# Reshaping a minibinder for an Aculeata RNA helicase

The target is an ATP-dependent RNA helicase from Aculeata, the group of stinging wasps, ants and bees; the sequence used may be only one domain of it. Enzymes of this family use ATP to remodel RNA.

Target sequence: MKTQKWEELNVQLSDSILKTLKQLRFFDMTPVQAACIPLLLNGKDVAAEAVTGSGKTLAFLIPLLEILQKRTEKWKLMEVGAIVISPTRELATQINEILKEFLNKIPSLKQALLVGGVTLKEDTEKLKKGANIIVATPGISCIR

The binder is a 64-residue minibinder with two helices and two strands that touch the target.

Starting design: MTEEELRRFFRARASNEEQIVVIQAPPGMSREEAERLAEERLRFVRRVALPGRRIRLFLMIRSS

The predicted pose of the binder on its target:
Amino acid sequence: MKTQKWEELNVQLSDSILKTLKQLRFFDMTPVQAACIPLLLNGKDVAAEAVTGSGKTLAFLIPLLEILQKRTEKWKLMEVGAIVISPTRELATQINEILKEFLNKIPSLKQALLVGGVTLKEDTEKLKKGANIIVATPGISCIR
Amino acid sequence: MTEEELRRFFRARASNEEQIVVIQAPPGMSREEAERLAEERLRFVRRVALPGRRIRLFLMIRSS
């Protein structure tokens, strides 16, 4: 399947997102990205099935970040705008690292990684710092 | 975190605008199983979020 350039989206991505994509050397959209990003940016809920390595992380991170950046009011540090629930600590950590690369160019948004840390004190300290985007594992949200 | 801790966290930190929830299913889960999981996770998040919040769901399913 042919890939598309980011600039070929019918919705213009912000400069901060485009710069990070170039920095990370992501020059073309994968098929899952090309399908999901326009739908998510247009207010649709999406369920997408994709293989490992298909670029599904960017498929949700890019529209997530664009939506949060459209806010006219400044994000307060204690305002949560998005939650990413990942099945494993390893995947959550990988997602959080990619997110960090984008947020380096979006200083108005802050992230937190909640993966059922080593101690309850560590999770509490993260909560005190606040965040606008939370990446977490299910153990944080459910006992079962 | 317990449900009660999460409820306090979201109530204190929730945006008064749309919240975005991304749910990634474990590998090897069928689409139907992943959709049921997403409904459970979303039901939980809706219970702890402030009333009147809109939630946009991104469900990501891995093919095995």

Both the structures and the binding effects described here were computed; nothing was measured.

In the starting model, the binder lay along two target strands. Its first strand (Ile20, Val22, Gln24) paired backbone to backbone with target residues Gly81, Ile83 and Ile85. Its second strand (Leu57, Leu59, Ile61) did the same with target Val46, Ala48 and Ala50. Binder helix 1 placed Phe9 and Phe10 on nonpolar target residues, including Val80, Ile83 and Leu127, while helix 2 reached target Ile85, Pro138 and Ser141. Charge mattered at the rim, where binder Glu17 met target Arg71.

Each trial changed one or two residues in the best design so far, called the current lead.

## Helix 2 and the two strands

Trial 1 paired R41F, on helix 2, with L57A, on strand 2. Introduced into the binder, the two swaps gave a predicted affinity that was conserved, and the lead did not change. Phe41 still touched target Ile85 but exchanged Pro138 for Ile143. Residue 57 kept its backbone hydrogen bonds to target Asp45 and Val46. Those bonds don't depend on the side chain, which may be why trimming Leu to Ala cost little.

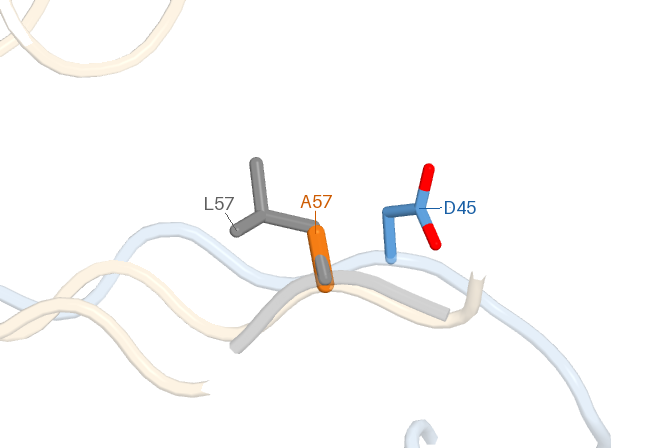
Close-up of L57A beside target Asp45, with the old side chain in gray, the new one in orange and the target's residue in blue. Throughout, dashed lines are the polar contacts of just the one model drawn; some don't hold up in repeat predictions, and the text doesn't count them.

Trial 2 tested Q24W, near the end of strand 1. The predicted affinity was at parity, so the lead stayed put. Gln24 had rested on target Phe60; Trp24 spread over Lys56, Phe60, Pro87, Leu91 and Ile95 and kept the backbone pairing with Ile85. Elsewhere, binder Glu17 lost its salt bridge with target Arg71 and Ser15 lost its backbone bond to Val80. Those losses may have offset the larger aromatic surface.

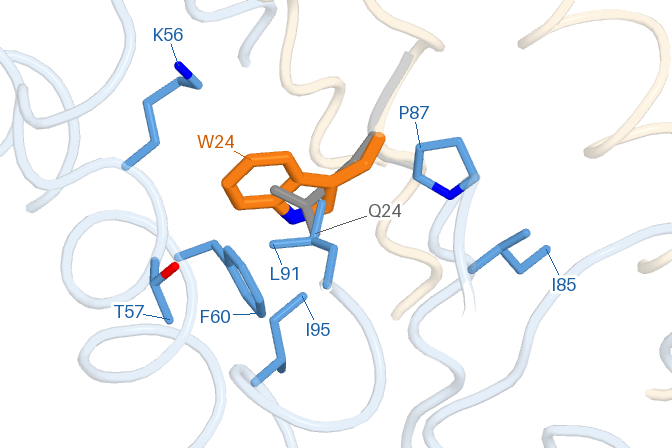
Close-up of Q24W with target residues Lys56, Phe60, Pro87, Leu91 and Ile95 among those drawn.

Trial 3 placed A14M in the loop after helix 1. Its effect on target engagement was predicted to be comparable to the current lead, which was retained. Ala14 had made only slight contact with target Val80, whereas Met14 lay against both Val80 and Ile83. Binder Arg56 meanwhile lost its contact with target Gly43. The extra nonpolar contact suited its neighbors, but brought no predicted gain.

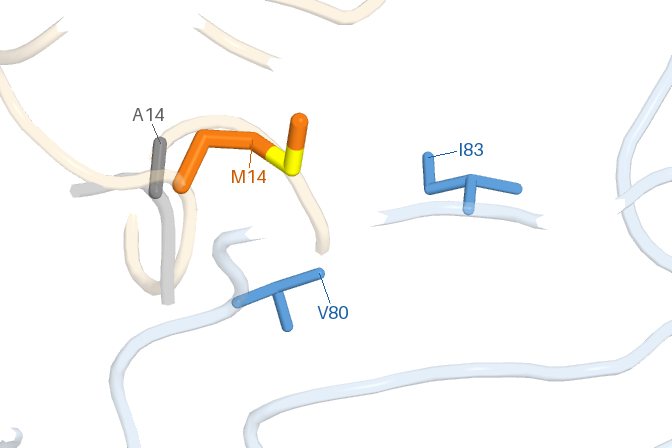
Close-up of A14M with target residues Val80 and Ile83.

Trial 4 combined V22R, in the middle of strand 1, with R56H, at the start of strand 2. Judged against the current lead, the predicted effect on binding was a reduction, and neither swap was kept. Val22 had sat on target Phe60 and Val84 while pairing with Ile83 and Ile85. Arg56 had touched Gly43 and Ile67, and its side chain had bonded to the backbone of Leu40. After the swaps, the model could not place either residue reliably. A charged Arg probably fits poorly among nonpolar neighbors, though the pair can't show which swap did the harm.

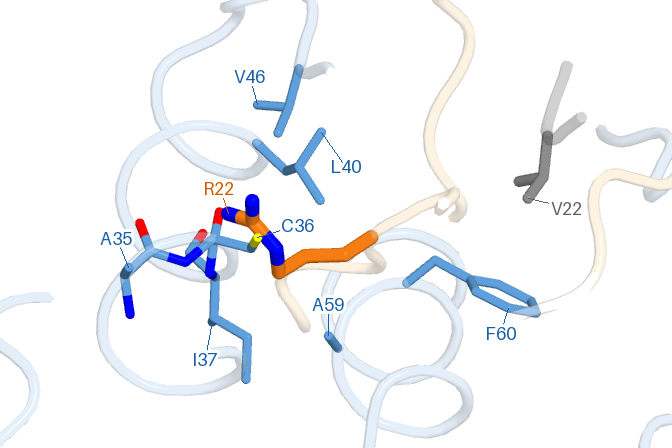
Close-up of V22R, with the variant laid onto the earlier design's pose, near target residues Cys36, Leu40, Val46 and Phe60.

## The first loop and its approaches

Trial 5 introduced S15K in the loop facing the target's charged rim. What the model showed was steady binding, and the lead was unchanged. Ser15 had touched target Trp75 and paired through its backbone with Val80. Lys15 formed salt bridges with target Glu73 and Glu79, but also came close to Arg71 and Lys76, which carry the same charge. Attraction and repulsion may have roughly cancelled, and binder Arg13 also lost its backbone bond to Val80.

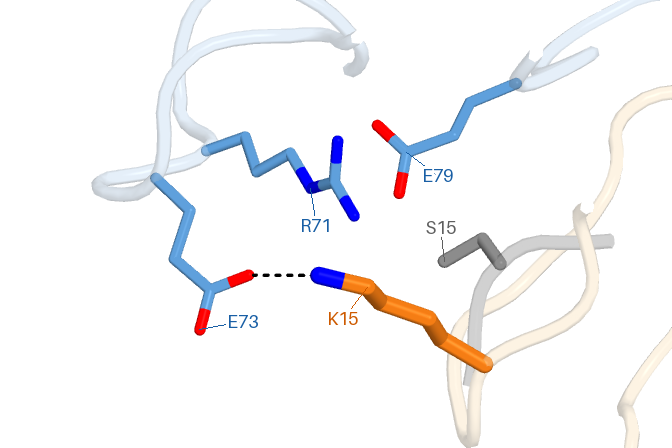
Close-up of S15K with target residues Arg71, Glu73 and Glu79, the old binder being laid onto the new pose.

Trial 6 made the swap A12M on helix 1. Introduced into the binder, it gave a computed affinity that was conserved, so the lead carried on as before. Ala12 had only grazed target Met78, and Met12 found no lasting contact of its own. Binder Met1 and Glu5 did gain contact with target Leu120, and Phe10 with Ile134. A side chain that doesn't engage the target would be expected to matter little.

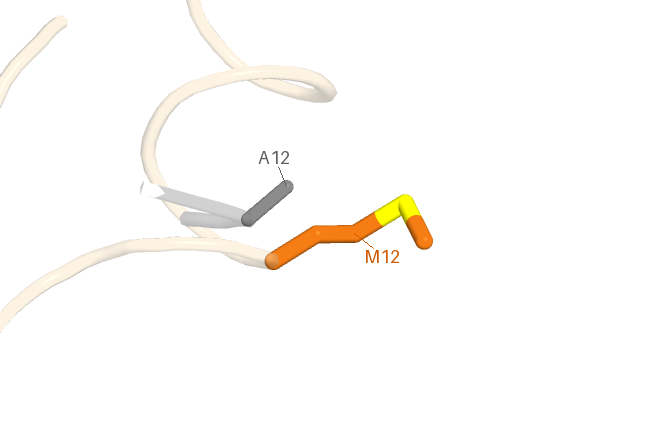
Close-up of A12M, where no target residue lies close enough to be drawn.

Trial 7 joined N16T, in the loop, to I20V, on strand 1. The predicted affinity again came out at parity, and neither swap was adopted. Residue 16 had no steady target contact before or after. Val20 kept the backbone pairing with target Gly81 and Ile83 and still touched Leu64, Ile67 and Ala82, losing only Leu68. Val is smaller than Ile but just as nonpolar, which plausibly explains the small effect.

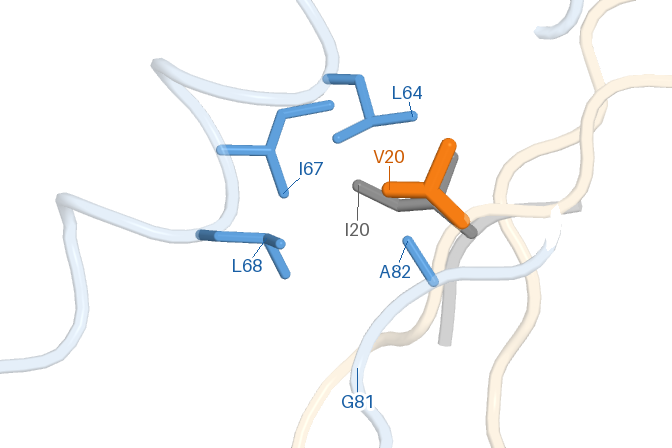
Close-up of I20V with target residues Leu64, Ile67, Leu68, Gly81 and Ala82.

## Helix 1 and strand 2

Trial 8 brought R13N, on helix 1, together with M60E, on strand 2. The pair's effect on target engagement was predicted to be a large improvement over the current lead, and the design carrying both became the new lead. Asn13 kept Arg13's contact with target Met78 and its backbone bond to Val80. Met60 had covered target Ala48, Lys56 and Phe60; Glu60 gave up the two nonpolar contacts but formed a salt bridge with Lys56. Opposite charges offer a likely reason, but the trial doesn't separate the two swaps.

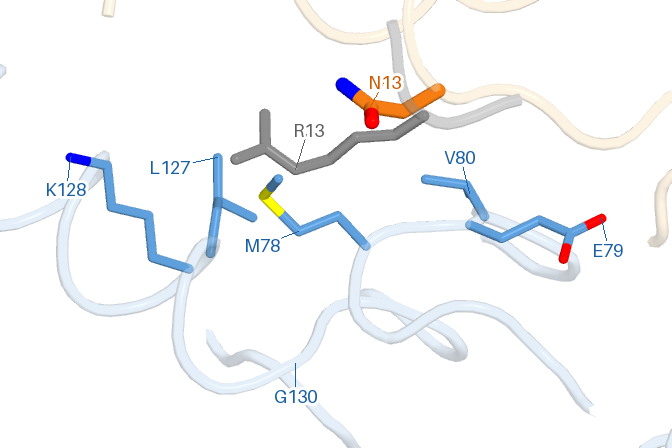
Close-up of R13N with target residues Met78, Glu79, Val80 and Leu127 among those drawn.

Trial 9 tried Q19I, at the start of strand 1, with I61R, on strand 2. Against the new lead, the predicted effect on binding was a large reduction, and both swaps were dropped. Arg61 kept its backbone pairing with target Ala48 and Ala50 and added a salt bridge with Glu49. Gln19, however, had used its side chain to bond to the backbone of Val80, and Ile19 made only light contacts there. Ile can't replace that polar bond, which may have outweighed the new charge pair.

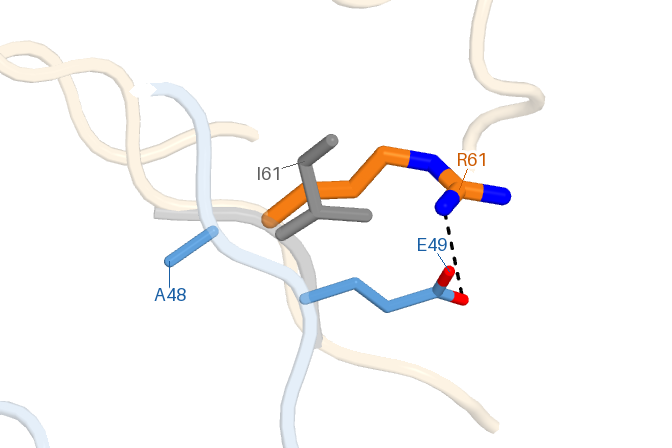
Close-up of I61R with target residues Ala48 and Glu49.

## Helix 1 and the middle of strand 1

Trial 10 tested E5R on helix 1. With this swap, the model showed looser binding, and the lead held. Glu5 and Arg5 both touched target Leu120, and no other contact was seen to change. The swap reverses the charge at this position, but the contacts don't explain the drop.

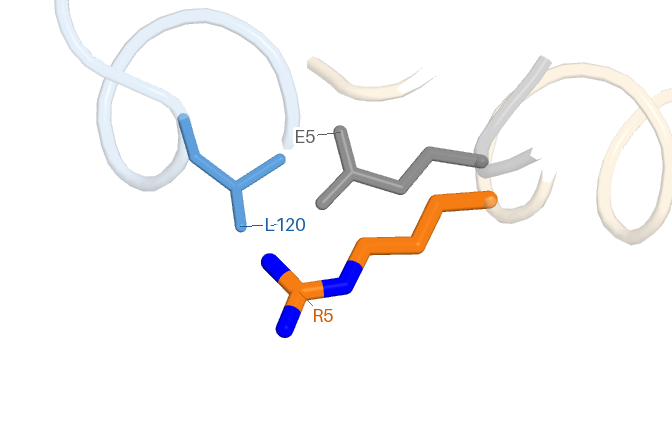
Close-up of E5R with target residue Leu120.

Trial 11 introduced V21A on strand 1. It gave a predicted affinity that was compromised, and Val21 stayed. The residue touched target Ile83 only lightly in either form, but binder Phe10 lost its own contact with Ile83. Ala offers less nonpolar surface than Val, which may have weakened the packing in this area.

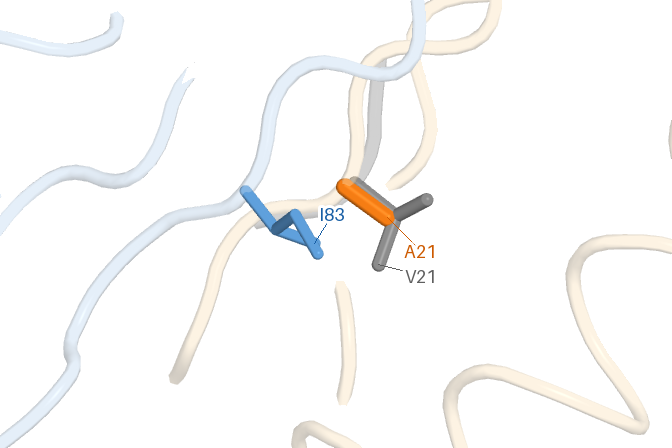
Close-up of V21A with target residue Ile83.

## Helix 2 and the turn near Pro87

Trial 12 made a single swap, A49L, at the end of helix 2. The result was a large gain in predicted affinity, and A49L joined the lead. Residue 49 itself made only slight contact with target Ile83 before and after. Nearby on the same helix, binder Arg41 gained contact with target Ile143 and Phe44 with Cys142. Leu's larger nonpolar side chain may help hold this helix in place, though the direct contacts alone don't account for so large a change.

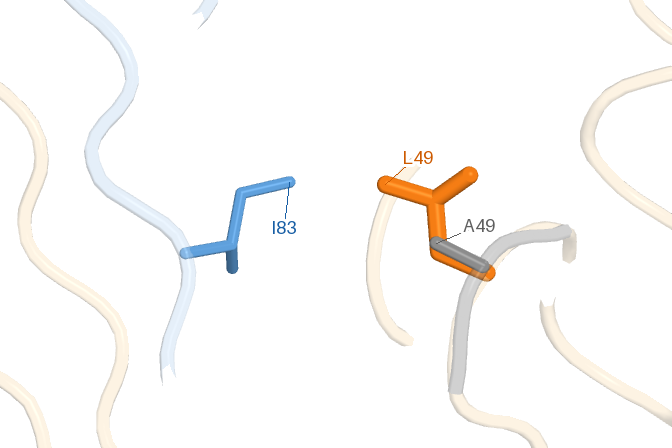
Close-up of A49L with target residue Ile83.

Trial 13 tried A25Q in the loop after strand 1. Its effect on target engagement was predicted to be comparable to the current lead, which went forward without it. Both Ala25 and Gln25 only brushed target Pro87, while binder Ser63 lost a side-chain bond to the backbone of Val51. A longer polar side chain seemingly found little to work with here.

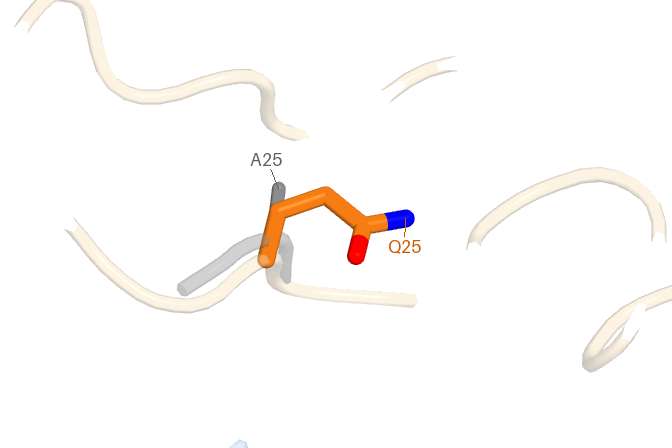
Close-up of A25Q, where no target residue lies close enough to be drawn.

## The N-terminus, the charged loop and Lys56

Trial 14 coupled M1F, at the N-terminus, with E17K, in the loop. The predicted effect on binding, judged against the current lead, was a large reduction, so both were rejected. Phe1 kept contact with target Leu120, Asp123 and Leu127, but its backbone bond moved from Asp123 to Ile140. Lys17 exchanged Glu17's contact with target Arg71 for a salt bridge with Glu73. On paper that favors the charges, so the contacts don't explain the size of the loss.

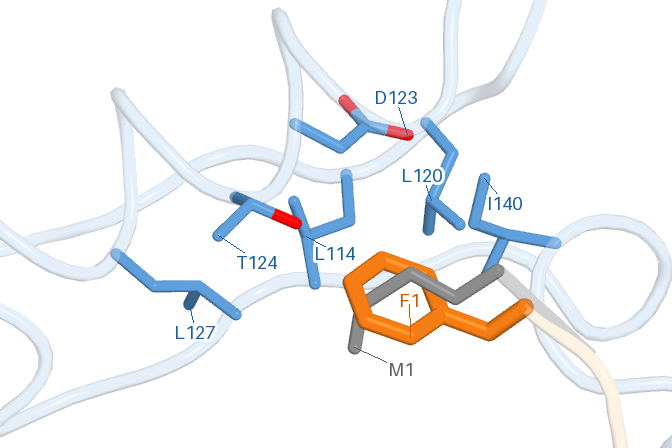
Close-up of M1F with target residues Leu120, Asp123, Leu127 and Ile140 among those drawn.

Trial 15 set A14I, in the loop, beside E60D, on strand 2. The model showed looser binding with the two together, and the lead kept Ala14 and Glu60. Ile14 touched target Val80 as lightly as Ala14 had, and Asp60 preserved the salt bridge with Lys56. Binder Ser15 lost side-chain bonds to target Arg71 and Glu79. Asp is shorter than Glu and may suit Lys56 less well, but the pairing leaves that open.

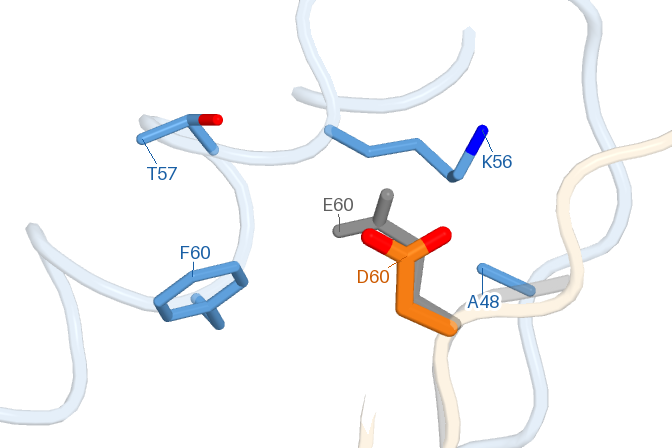
Close-up of E60D with target residues Ala48, Lys56, Thr57 and Phe60.

Trial 16 returned to E5R, now with Leu49 present. This time it gave a predicted affinity that was conserved, and the lead kept Glu5. Arg5 still touched target Leu120. Binder Phe9 gained contact with target Met78, while Arg41 lost Ile143. The earlier predicted penalty did not recur in this background, and the contacts don't say why.

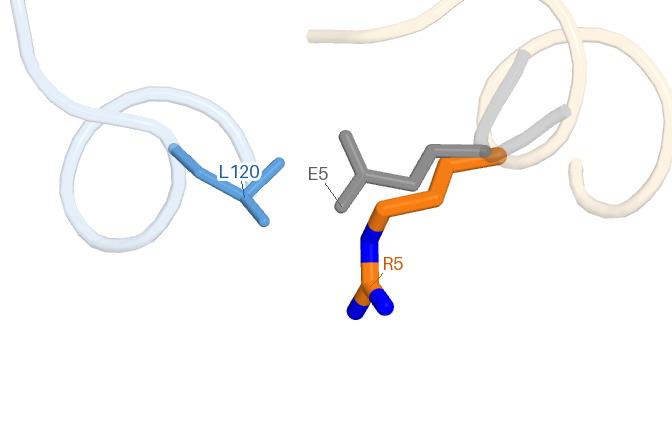
Close-up of E5R in the later lead, with target residue Leu120.

## The end of strand 2, and helix 1 again

Trial 17 combined R62Y with S63G at the end of strand 2. Predicted affinity was at parity, and the lead was left alone. Arg62 had bonded to target Thr52 but sat near Lys56, which has the same charge; Tyr62 lay against Lys56 instead. Gly63 kept the backbone pairing with Ala50 but lost Ser63's side-chain bond to Val51. Relief from like charges may have balanced the lost polar bonds.

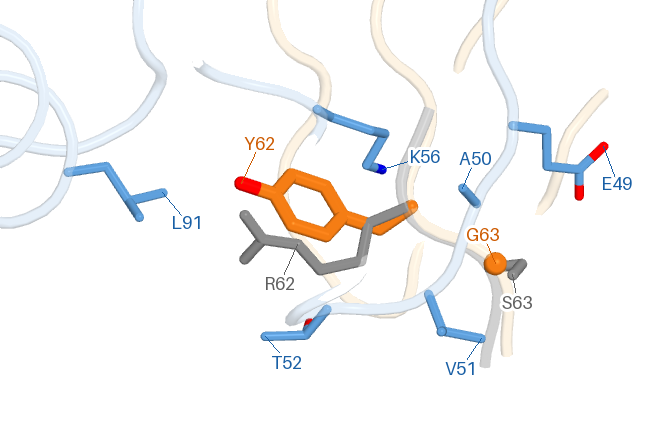
Close-up of R62Y and S63G with target residues Glu49, Ala50, Val51, Thr52 and Lys56 among those drawn.

Trial 18 paired N13Q, on helix 1, with Q19Y, on strand 1. Their effect on target engagement was predicted to be reduced relative to the current lead, and neither was taken up. Gln13 exchanged Asn13's backbone bond to target Val80 for one made by its side chain. Tyr19 touched Val80 and Gly81 but lost Gln19's side-chain bond to the Val80 backbone. Losing that polar link is one possible cause, though the swaps weren't separated.

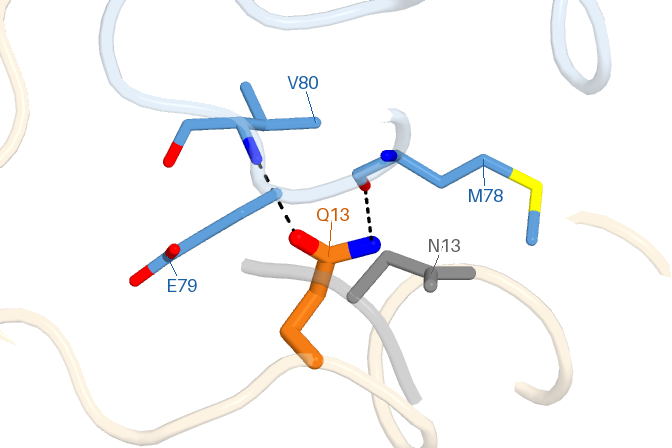
Close-up of N13Q with target residues Met78, Glu79 and Val80.

The overall best was therefore the design from trial 12, which carries R13N, M60E and A49L. Its predicted affinity was far better than that of the starting design.

Final design: MTEEELRRFFRANASNEEQIVVIQAPPGMSREEAERLAEERLRFVRRVLLPGRRIRLFLEIRSS

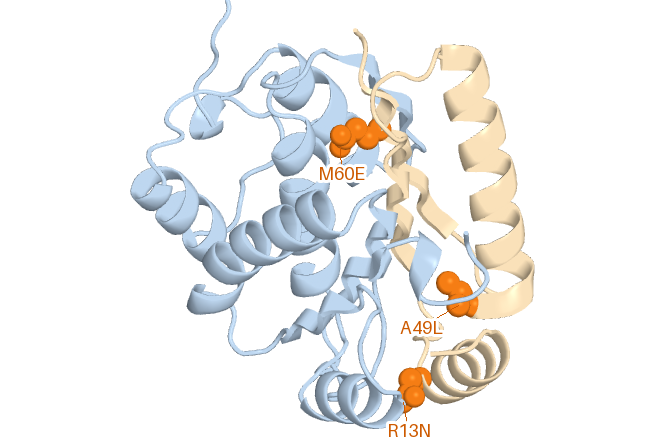
The whole final complex, with the target in pale blue, the binder in pale orange and the side chains that differ from the start as orange spheres.

## What this target wants from a binder

The predictions favor a binder whose two strands pair with the target's strand backbones, around Gly81 to Ile85 and Val46 to Ala50. On strand 1, positions 20 to 22 call for nonpolar side chains. Val could stand in for Ile20, trimming Val21 to Ala cost predicted affinity, and Arg22 appeared only in a losing pair. Position 19 seems to want a polar side chain that can reach the backbone of Val80, since both replacements that lost this bond fared worse, each alongside another swap.

Facing the target's Lys56, the predictions favor an acid at position 60, with Glu the best choice so far; its gain came with R13N, and Asp was tried only alongside A14I. At position 49, Leu is clearly preferred to Ala, the one large gain traced to a single swap.

Other positions look more forgiving: 12 and 25 took larger side chains without predicted gain or loss. Extra contacts alone are a poor guide, as Trp24 showed. What to avoid is a charged side chain among the nonpolar residues near Phe60 and Val84, and, more tentatively, reversing the charge at position 5, which was harmful in one background and neutral in another. New salt bridges at the rim also deserve caution: Lys15, Arg61 and Lys17 all formed them, and none came with a predicted improvement.